Substitutions in a minibinder against Globin-3

The target is Globin-3 from Paramphistomum epiclitum.

Target sequence: TLTKHEQDILLKELGPHVDTPAHIVETGLGAYHALFTAHPQYIIHFSRLEGHTIENVMQSEGIKHYARTLTEAIVHMLKEISNDAEVKKIAAQYGKDHTSRKVTKDEFMSGEPIFTKYFQNLVKDAEGKAAVEKFLKHVFPMMAAEI

Starting binder sequence: PSLRERIRSSRLSPEDRRLLRSSLSFAESYPGFSRAGIDRSLAARTARLIEALLREGGAASEEQIAKLRRYRARFLAAAARQ

Backbone model:
């Protein structure tokens, strides 16, 4: 898991991107933009996006919901990263929500490198960029275990 | 003709058209998208696709050309962000 130093770097550098409800949504929209650009076929796994395609999904009300919940889960897990039991609980709930979306474990895990690259671009410190990857590689399997 | 229609009739590949439409839709929805940390490699690629669309010309209004140039500048700025 992350050291306290790694956690502190990430909270500091990600803070401006998650410090308001609007920023939380915008940050998640960027993550999903990257995901759907790489895997436009994954849009079908999101019931709130029914009827949308890559051309219009980013303007939907449904994507705002998923963007918010993704970012909130990531921030919550990051804040609790020193408490592995609590992180596992948060991760399990988020993964359980994906079970109802009919996504496979492999499909879910394919998002990890895309989100890692996206969140690394929000962080300037090289040590912070390494911490993003370490964090997401730690929590993604916990989320996927419930799928 | 709308900007979306211009992209559909362009000489860009189907994949490049999809990327361009997706990125412009994202930018249209969120004026602060460069602050939100759009993927820098996608931003750079989008800027190049906008440039390619501008070079094609066609029946584009001066308003569409100006809009495309503004977006290209914003995507370039996002791609250059450290």

All structures and outcomes here come from computed predictions of the interface, not from measurements.

The first design makes the substitutions Arg21Glu/Tyr30Phe in the starting binder and is favored by the calculation. The starting binder cannot be placed reliably on the target, whereas this one can. Glu21, in the binder's second helix, lies against target Glu55, and Phe30, in the following loop, rests on target Glu26 and Leu29. A phenyl ring is a natural partner for leucine, while two neighboring glutamates are harder to rationalize, but neither substitution is tested alone. Both carry forward into the running best.

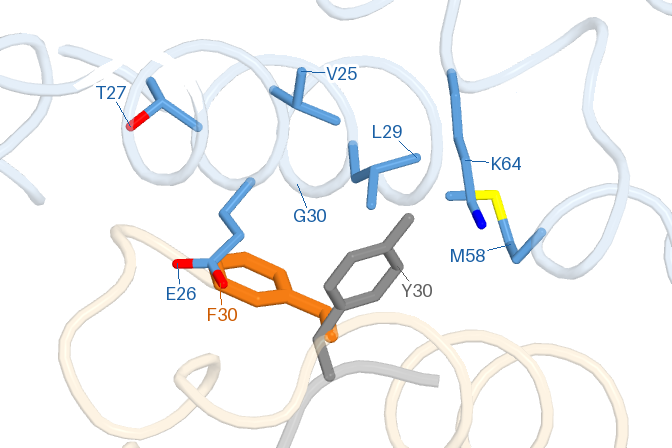
Tyr30Phe, with the old side chain in gray, the new one in orange, and target residues including Glu26, Leu29 and Met58 in blue. Throughout, dashed lines are the polar contacts of just the one model drawn; the text counts only contacts that most of the models share.

The second design, Ser23Thr/Phe26Tyr/Gly37Glu/Asp39Leu, is predicted to be severely damaging. In the running best, binder Phe26 sits against target Leu29, Gly30, His33 and Met58. In the binder's loop, the Gly37 backbone hydrogen-bonds to target Asn121, and Asp39 forms a salt bridge with target Lys117. After the substitutions, no dependable binding mode remains. Adding a hydroxyl to a packed ring or removing the charge could each be costly, though their effects cannot be separated.

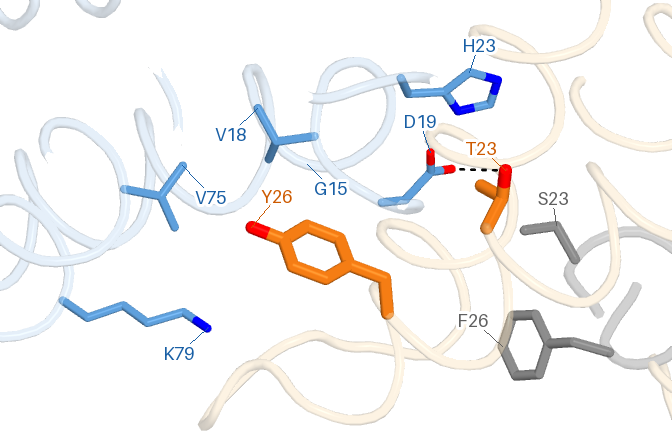
Phe26Tyr and Ser23Thr, with the old binder laid onto the new pose and target residues including Val18, Asp19 and His23.

Next, Glu21Arg/Ser23Thr/Phe26Tyr/Ala36Pro is strongly disfavored by the calculation. Binder Ser23 and Ala36 only graze the target beforehand, while Glu21 and Phe26 lie against it, and again the placement becomes uncertain. Ser23Thr/Phe26Tyr is shared with the previous design, which casts suspicion on that pair, but restoring Arg21 or constraining the loop with proline may also matter.

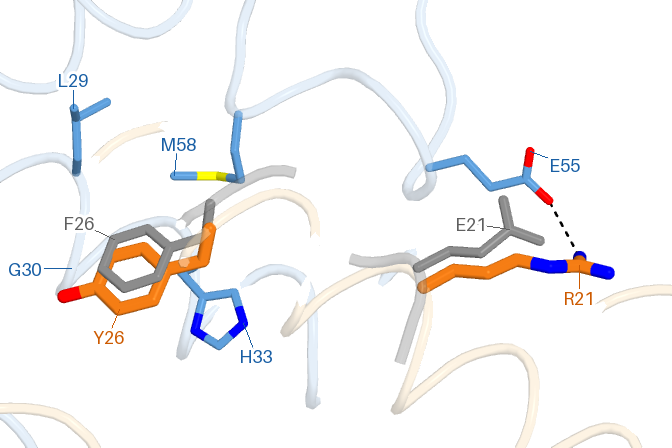
Phe26Tyr and Glu21Arg, shown with target Leu29, Gly30, His33, Glu55 and Met58.

With Arg35Thr/Arg81Tyr, the design is disfavored. In the running best, the binder's loop residue Arg35 hydrogen-bonds to target His23 and pairs with target Glu26, while binder Arg81 just brushes target Asn121. Threonine has neither the reach nor the charge of arginine, but the new complex is too uncertain to show which substitution is responsible.

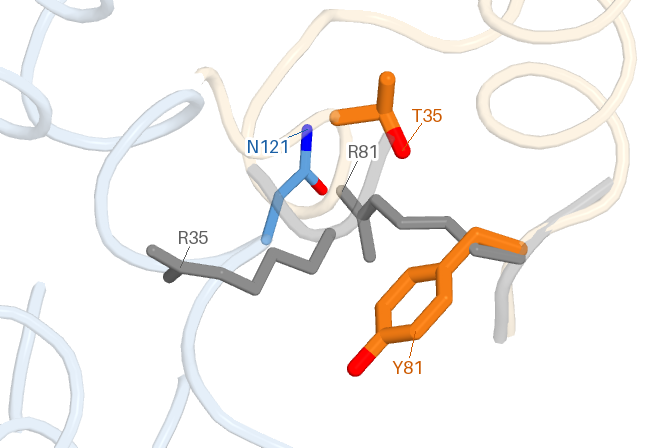
Arg35Thr and Arg81Tyr with target Asn121, the old binder superimposed on the new pose.

The fifth design, Ser22Tyr/Ser25Arg/Phe30Tyr/Ala36Leu, is predicted to be advantageous. On the binder's second helix, Ser22 meets only target Ile54, whereas Tyr22 spreads across target His33, Thr37, Ile54 and Met58 and hydrogen-bonds to the His33 backbone. Binder Arg25 keeps serine's contact with target Gln59, reaches target Asn56, and adds hydrogen bonds to Gln59 and the target's Glu55 backbone.

In the loop, the restored Tyr30 lies on target Leu29, Met58 and Lys64 and bonds to the Met58 backbone, while binder Leu36 reaches target Glu26. Larger side chains that combine packing with hydrogen bonding plausibly cover this surface better, although no single one can take the credit. All four join Glu21 in the running best.

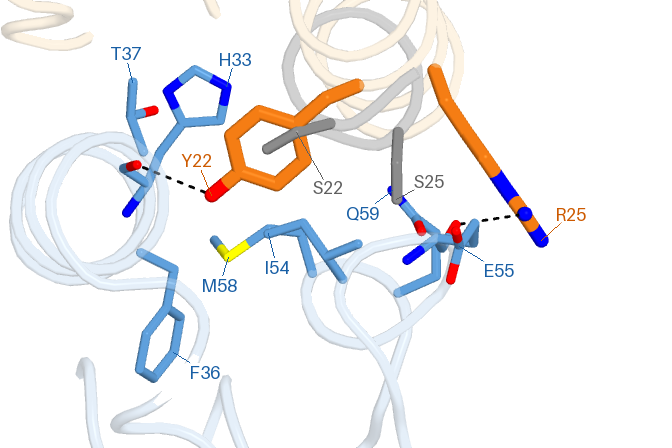
Ser22Tyr and Ser25Arg, shown with target residues including His33, Thr37, Ile54, Glu55 and Gln59.

Tyr22Ser/Asp39Leu/Arg81Glu/Gln82Glu follows, and the calculation strongly disfavors it. It removes the broadly packed Tyr22 ring and the binder Asp39 side chain, which by now hydrogen-bonds to target Asn121, and it makes the binder's tail acidic. No reliable complex emerges. Losing the ring is a reasonable suspect, though only one of several.

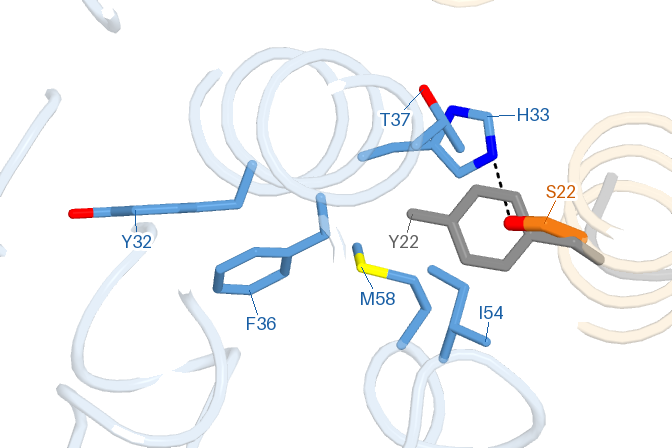
Tyr22Ser, shown with target Tyr32, His33, Phe36, Thr37, Ile54 and Met58.

The Gly37Ser/Gln82Glu design is predicted to be damaging. Locally it looks attractive: binder Ser37 keeps glycine's backbone hydrogen bond to target Tyr118 and adds packing against target Tyr118 and Leu122, and binder Glu82 gains a salt bridge with target Lys124. Elsewhere, however, binder Tyr22 loses its hydrogen bond, Phe26 leaves target Leu29, and Tyr30 leaves target Met58. The local gains may come at the expense of the fit around the second helix.

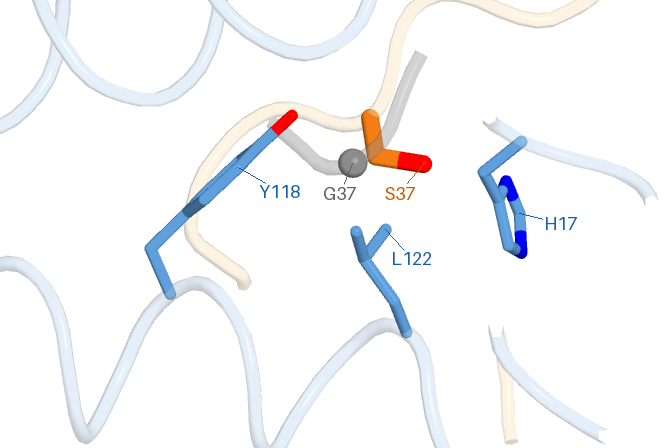
Gly37Ser, shown with target His17, Tyr118 and Leu122.

Arg35Leu/Asp39Gln is predicted to be tolerated, about level with the running best, and is not carried forward. Binder Arg35 engages target His17, His23 and Glu26, while Leu35 finds no lasting partner. Binder Gln39 only skims target Asn121, where aspartate makes a hydrogen bond. Either these polar contacts are worth little, or new ones compensate, such as binder Phe33 settling on target Gly30.

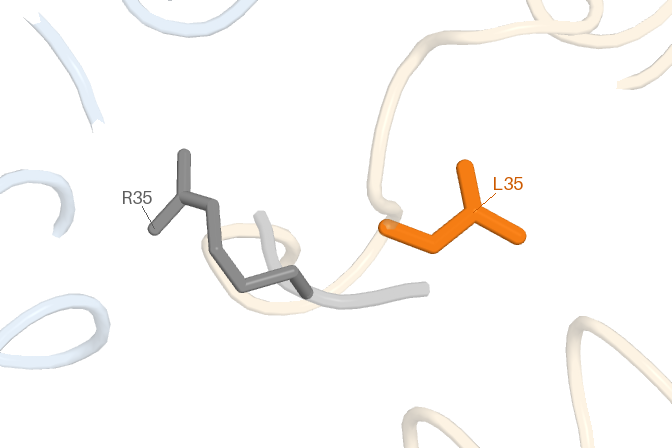
Arg35Leu, with the old binder laid onto the new pose and no target residue near enough to draw.

For Tyr22Ser/Ser23Thr/Tyr30Phe/Asp39Leu, the prediction is heavy damage. The binder gives up the Tyr22 ring, the Tyr30 hydroxyl and the Asp39 carboxylate, all at positions that hydrogen-bond to the target, and can no longer be placed with confidence. Ser22 and Phe30 coexist with a defined complex in the first design, so the other substitutions or the changed context probably contribute.

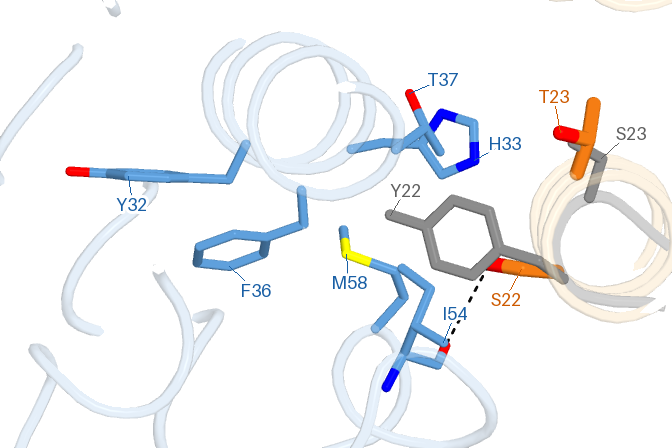
Tyr22Ser and Ser23Thr, shown with target residues including His33, Thr37, Ile54 and Met58.

The tenth design carries only Phe26Met and is strongly disfavored. Binder Phe26 rests on target Leu29, His33 and Met58, and with methionine there the whole binding mode becomes uncertain. Here the effect belongs to one position. Methionine is hydrophobic too, so this patch seems to need the flat, rigid shape of the ring.

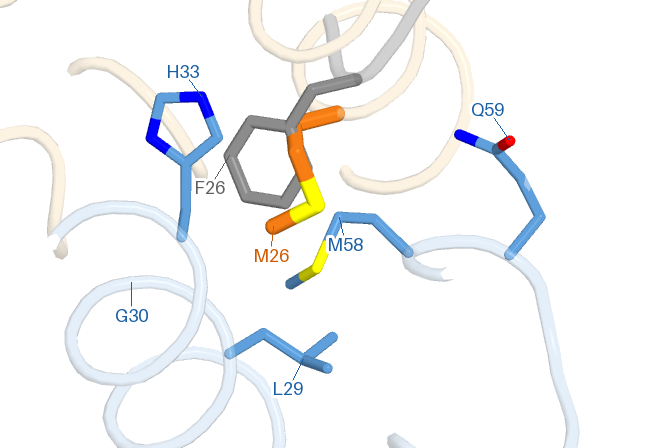
Phe26Met, shown with target Leu29, Gly30, His33, Met58 and Gln59.

Ser23His/Gly37Val is disfavored by the calculation. Binder His23 hydrogen-bonds to target His33 and reaches target Thr37, much more than serine manages. Binder Val37 leans on target Asn121 and Leu122 but lacks glycine's backbone bond to target Tyr118, and binder Tyr30 loses target Lys64. A branched residue may alter the loop's shape, or histidine may crowd the helix, and the contacts do not settle which.

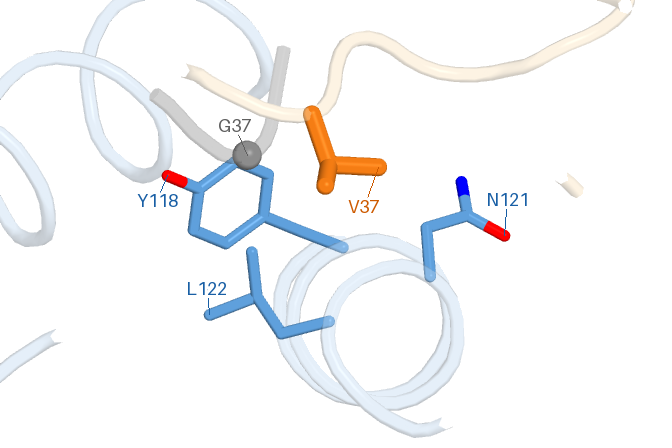
Gly37Val, shown with target Tyr118, Asn121 and Leu122.

The Ser23Thr/Gly37Glu/Ile38Tyr/Gln82Glu design comes out as neutral in the calculation, leaving the running best unchanged. Binder Thr23, like serine, hardly meets target His33. Binder Glu37 trades the backbone bond for packing and a salt bridge with target Lys124, Tyr38 gains a hydrogen bond to target His33, and the binder's last residue loses its contact. Gains and losses apparently cancel. Glycine is therefore not indispensable at position 37, and Ser23Thr can be accommodated, at least in this company.

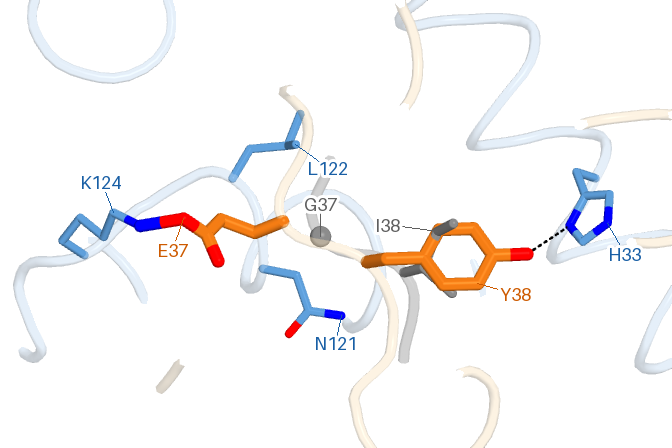
Gly37Glu and Ile38Tyr with target His33, Asn121, Leu122 and Lys124, the old binder superimposed on the new pose.

Ser29Gln/Arg35Leu is predicted to be very damaging. Ser29, at the end of the binder's second helix, hydrogen-bonds to target Gln59. Glutamine keeps the contact but not the bond, and neighboring Tyr30 comes away from target Met58 and Lys64. Leu35 again has no stable partner. Since Arg35Leu is tolerated alongside Asp39Gln, the likelier cause is a side chain too long for position 29.

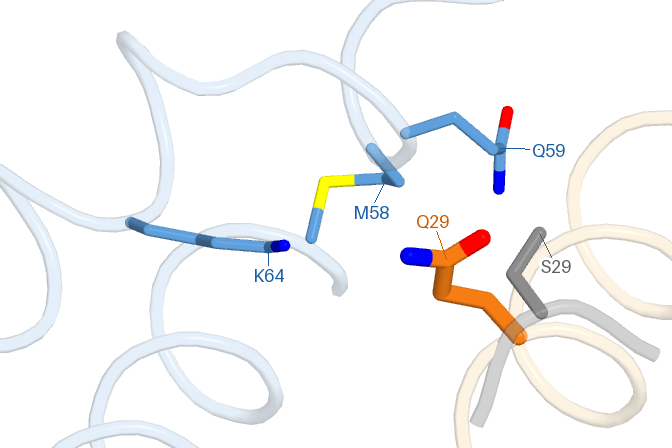
Ser29Gln, shown with target Met58, Gln59 and Lys64.

The single substitution Arg35Tyr is strongly favored by the calculation and enters the running best. Arginine's contacts with target His17, His23 and Glu26 disappear, and tyrosine makes no persistent ones of its own. Binder Phe33 gains target Gly30, and the binder's Gly37 backbone bonds to target Asn121, but both also happen in the neutral Arg35Leu/Asp39Gln design. The contacts thus do not explain the gain, and an effect on the loop's own conformation is only a guess.

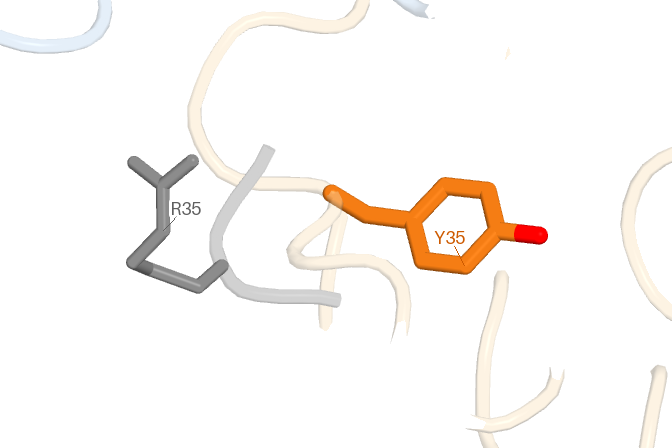
Arg35Tyr, with the old binder laid onto the new pose and no target residue near enough to draw.

Tyr22Ser/Leu36Ala/Ile38Phe/Tyr71Leu is strongly disfavored. Binder Ser22 only grazes target His33 and Ile54, and Ala36 gives up leucine's packing against target Leu122. Binder Phe38 gains contact with target His33 and a backbone bond to target Asn121, while position 71, in the binder's fourth helix, stays off the interface. The gains apparently cannot offset the smaller side chains, though an effect on the binder's fold is also possible.

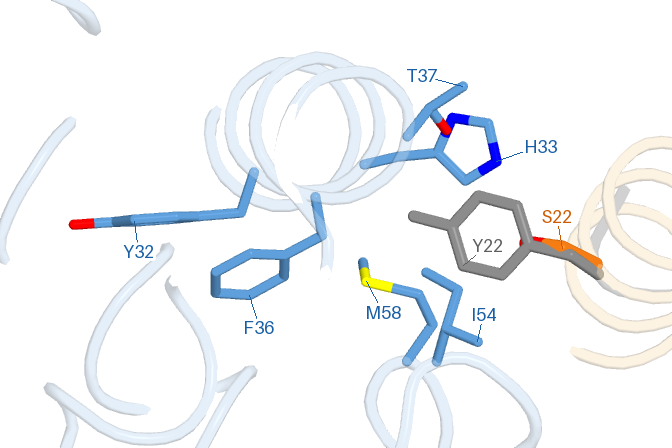
Tyr22Ser, shown with target residues including His33, Thr37, Ile54 and Met58.

The best design overall is the fourteenth, which differs from the start by Arg21Glu/Ser22Tyr/Ser25Arg/Arg35Tyr/Ala36Leu. The calculation favors it strongly over the starting binder and predicts its interface with confidence.

Final binder sequence: PSLRERIRSSRLSPEDRRLLEYSLRFAESYPGFSYLGIDRSLAARTARLIEALLREGGAASEEQIAKLRRYRARFLAAAARQ

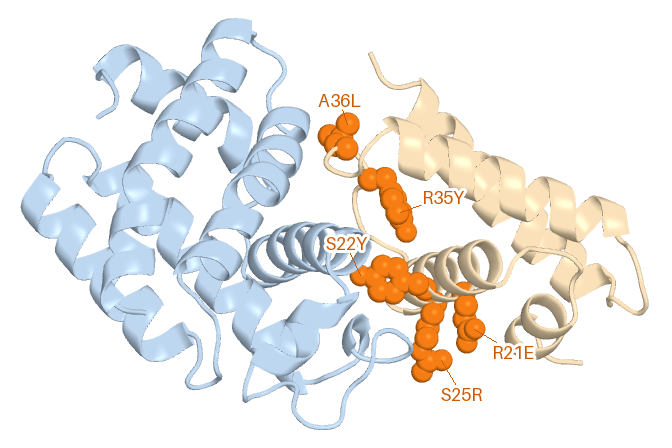
The whole final complex, with the target in pale blue, the binder in pale orange, and side chains that differ from the start as orange spheres.

For this target, the predictions favor aromatic side chains along the binder's second helix and the loop after it. Binder Tyr22 covers target His33, Thr37, Ile54 and Met58, Phe26 sits on target Leu29, His33 and Met58, Tyr30 meets target Leu29 and Lys64, and Phe33 lies on target Glu26 and Gly30. Both of these tyrosines also hydrogen-bond to the target backbone. Around them, binder Arg25 and a small Ser29 bond to target Gln59, and binder Arg4 and Arg8 pair with target Glu55. Binder Leu36 and Leu42 add packing on target Leu122 and Thr37, respectively, and the Gly37 backbone bonds to target Asn121.

The cleanest evidence supports phenylalanine over methionine at binder position 26 and tyrosine over arginine at 35, the latter without steady target contact. The predictions also argue against shrinking Tyr22, enlarging Ser29, and making Phe26Tyr or Asp39Leu, although these are seen only in combinations. Extra contacts at binder positions 23, 37, 38 and 82 bring no predicted advantage in the designs tried, so they do not appear worth any disturbance to the aromatic patch.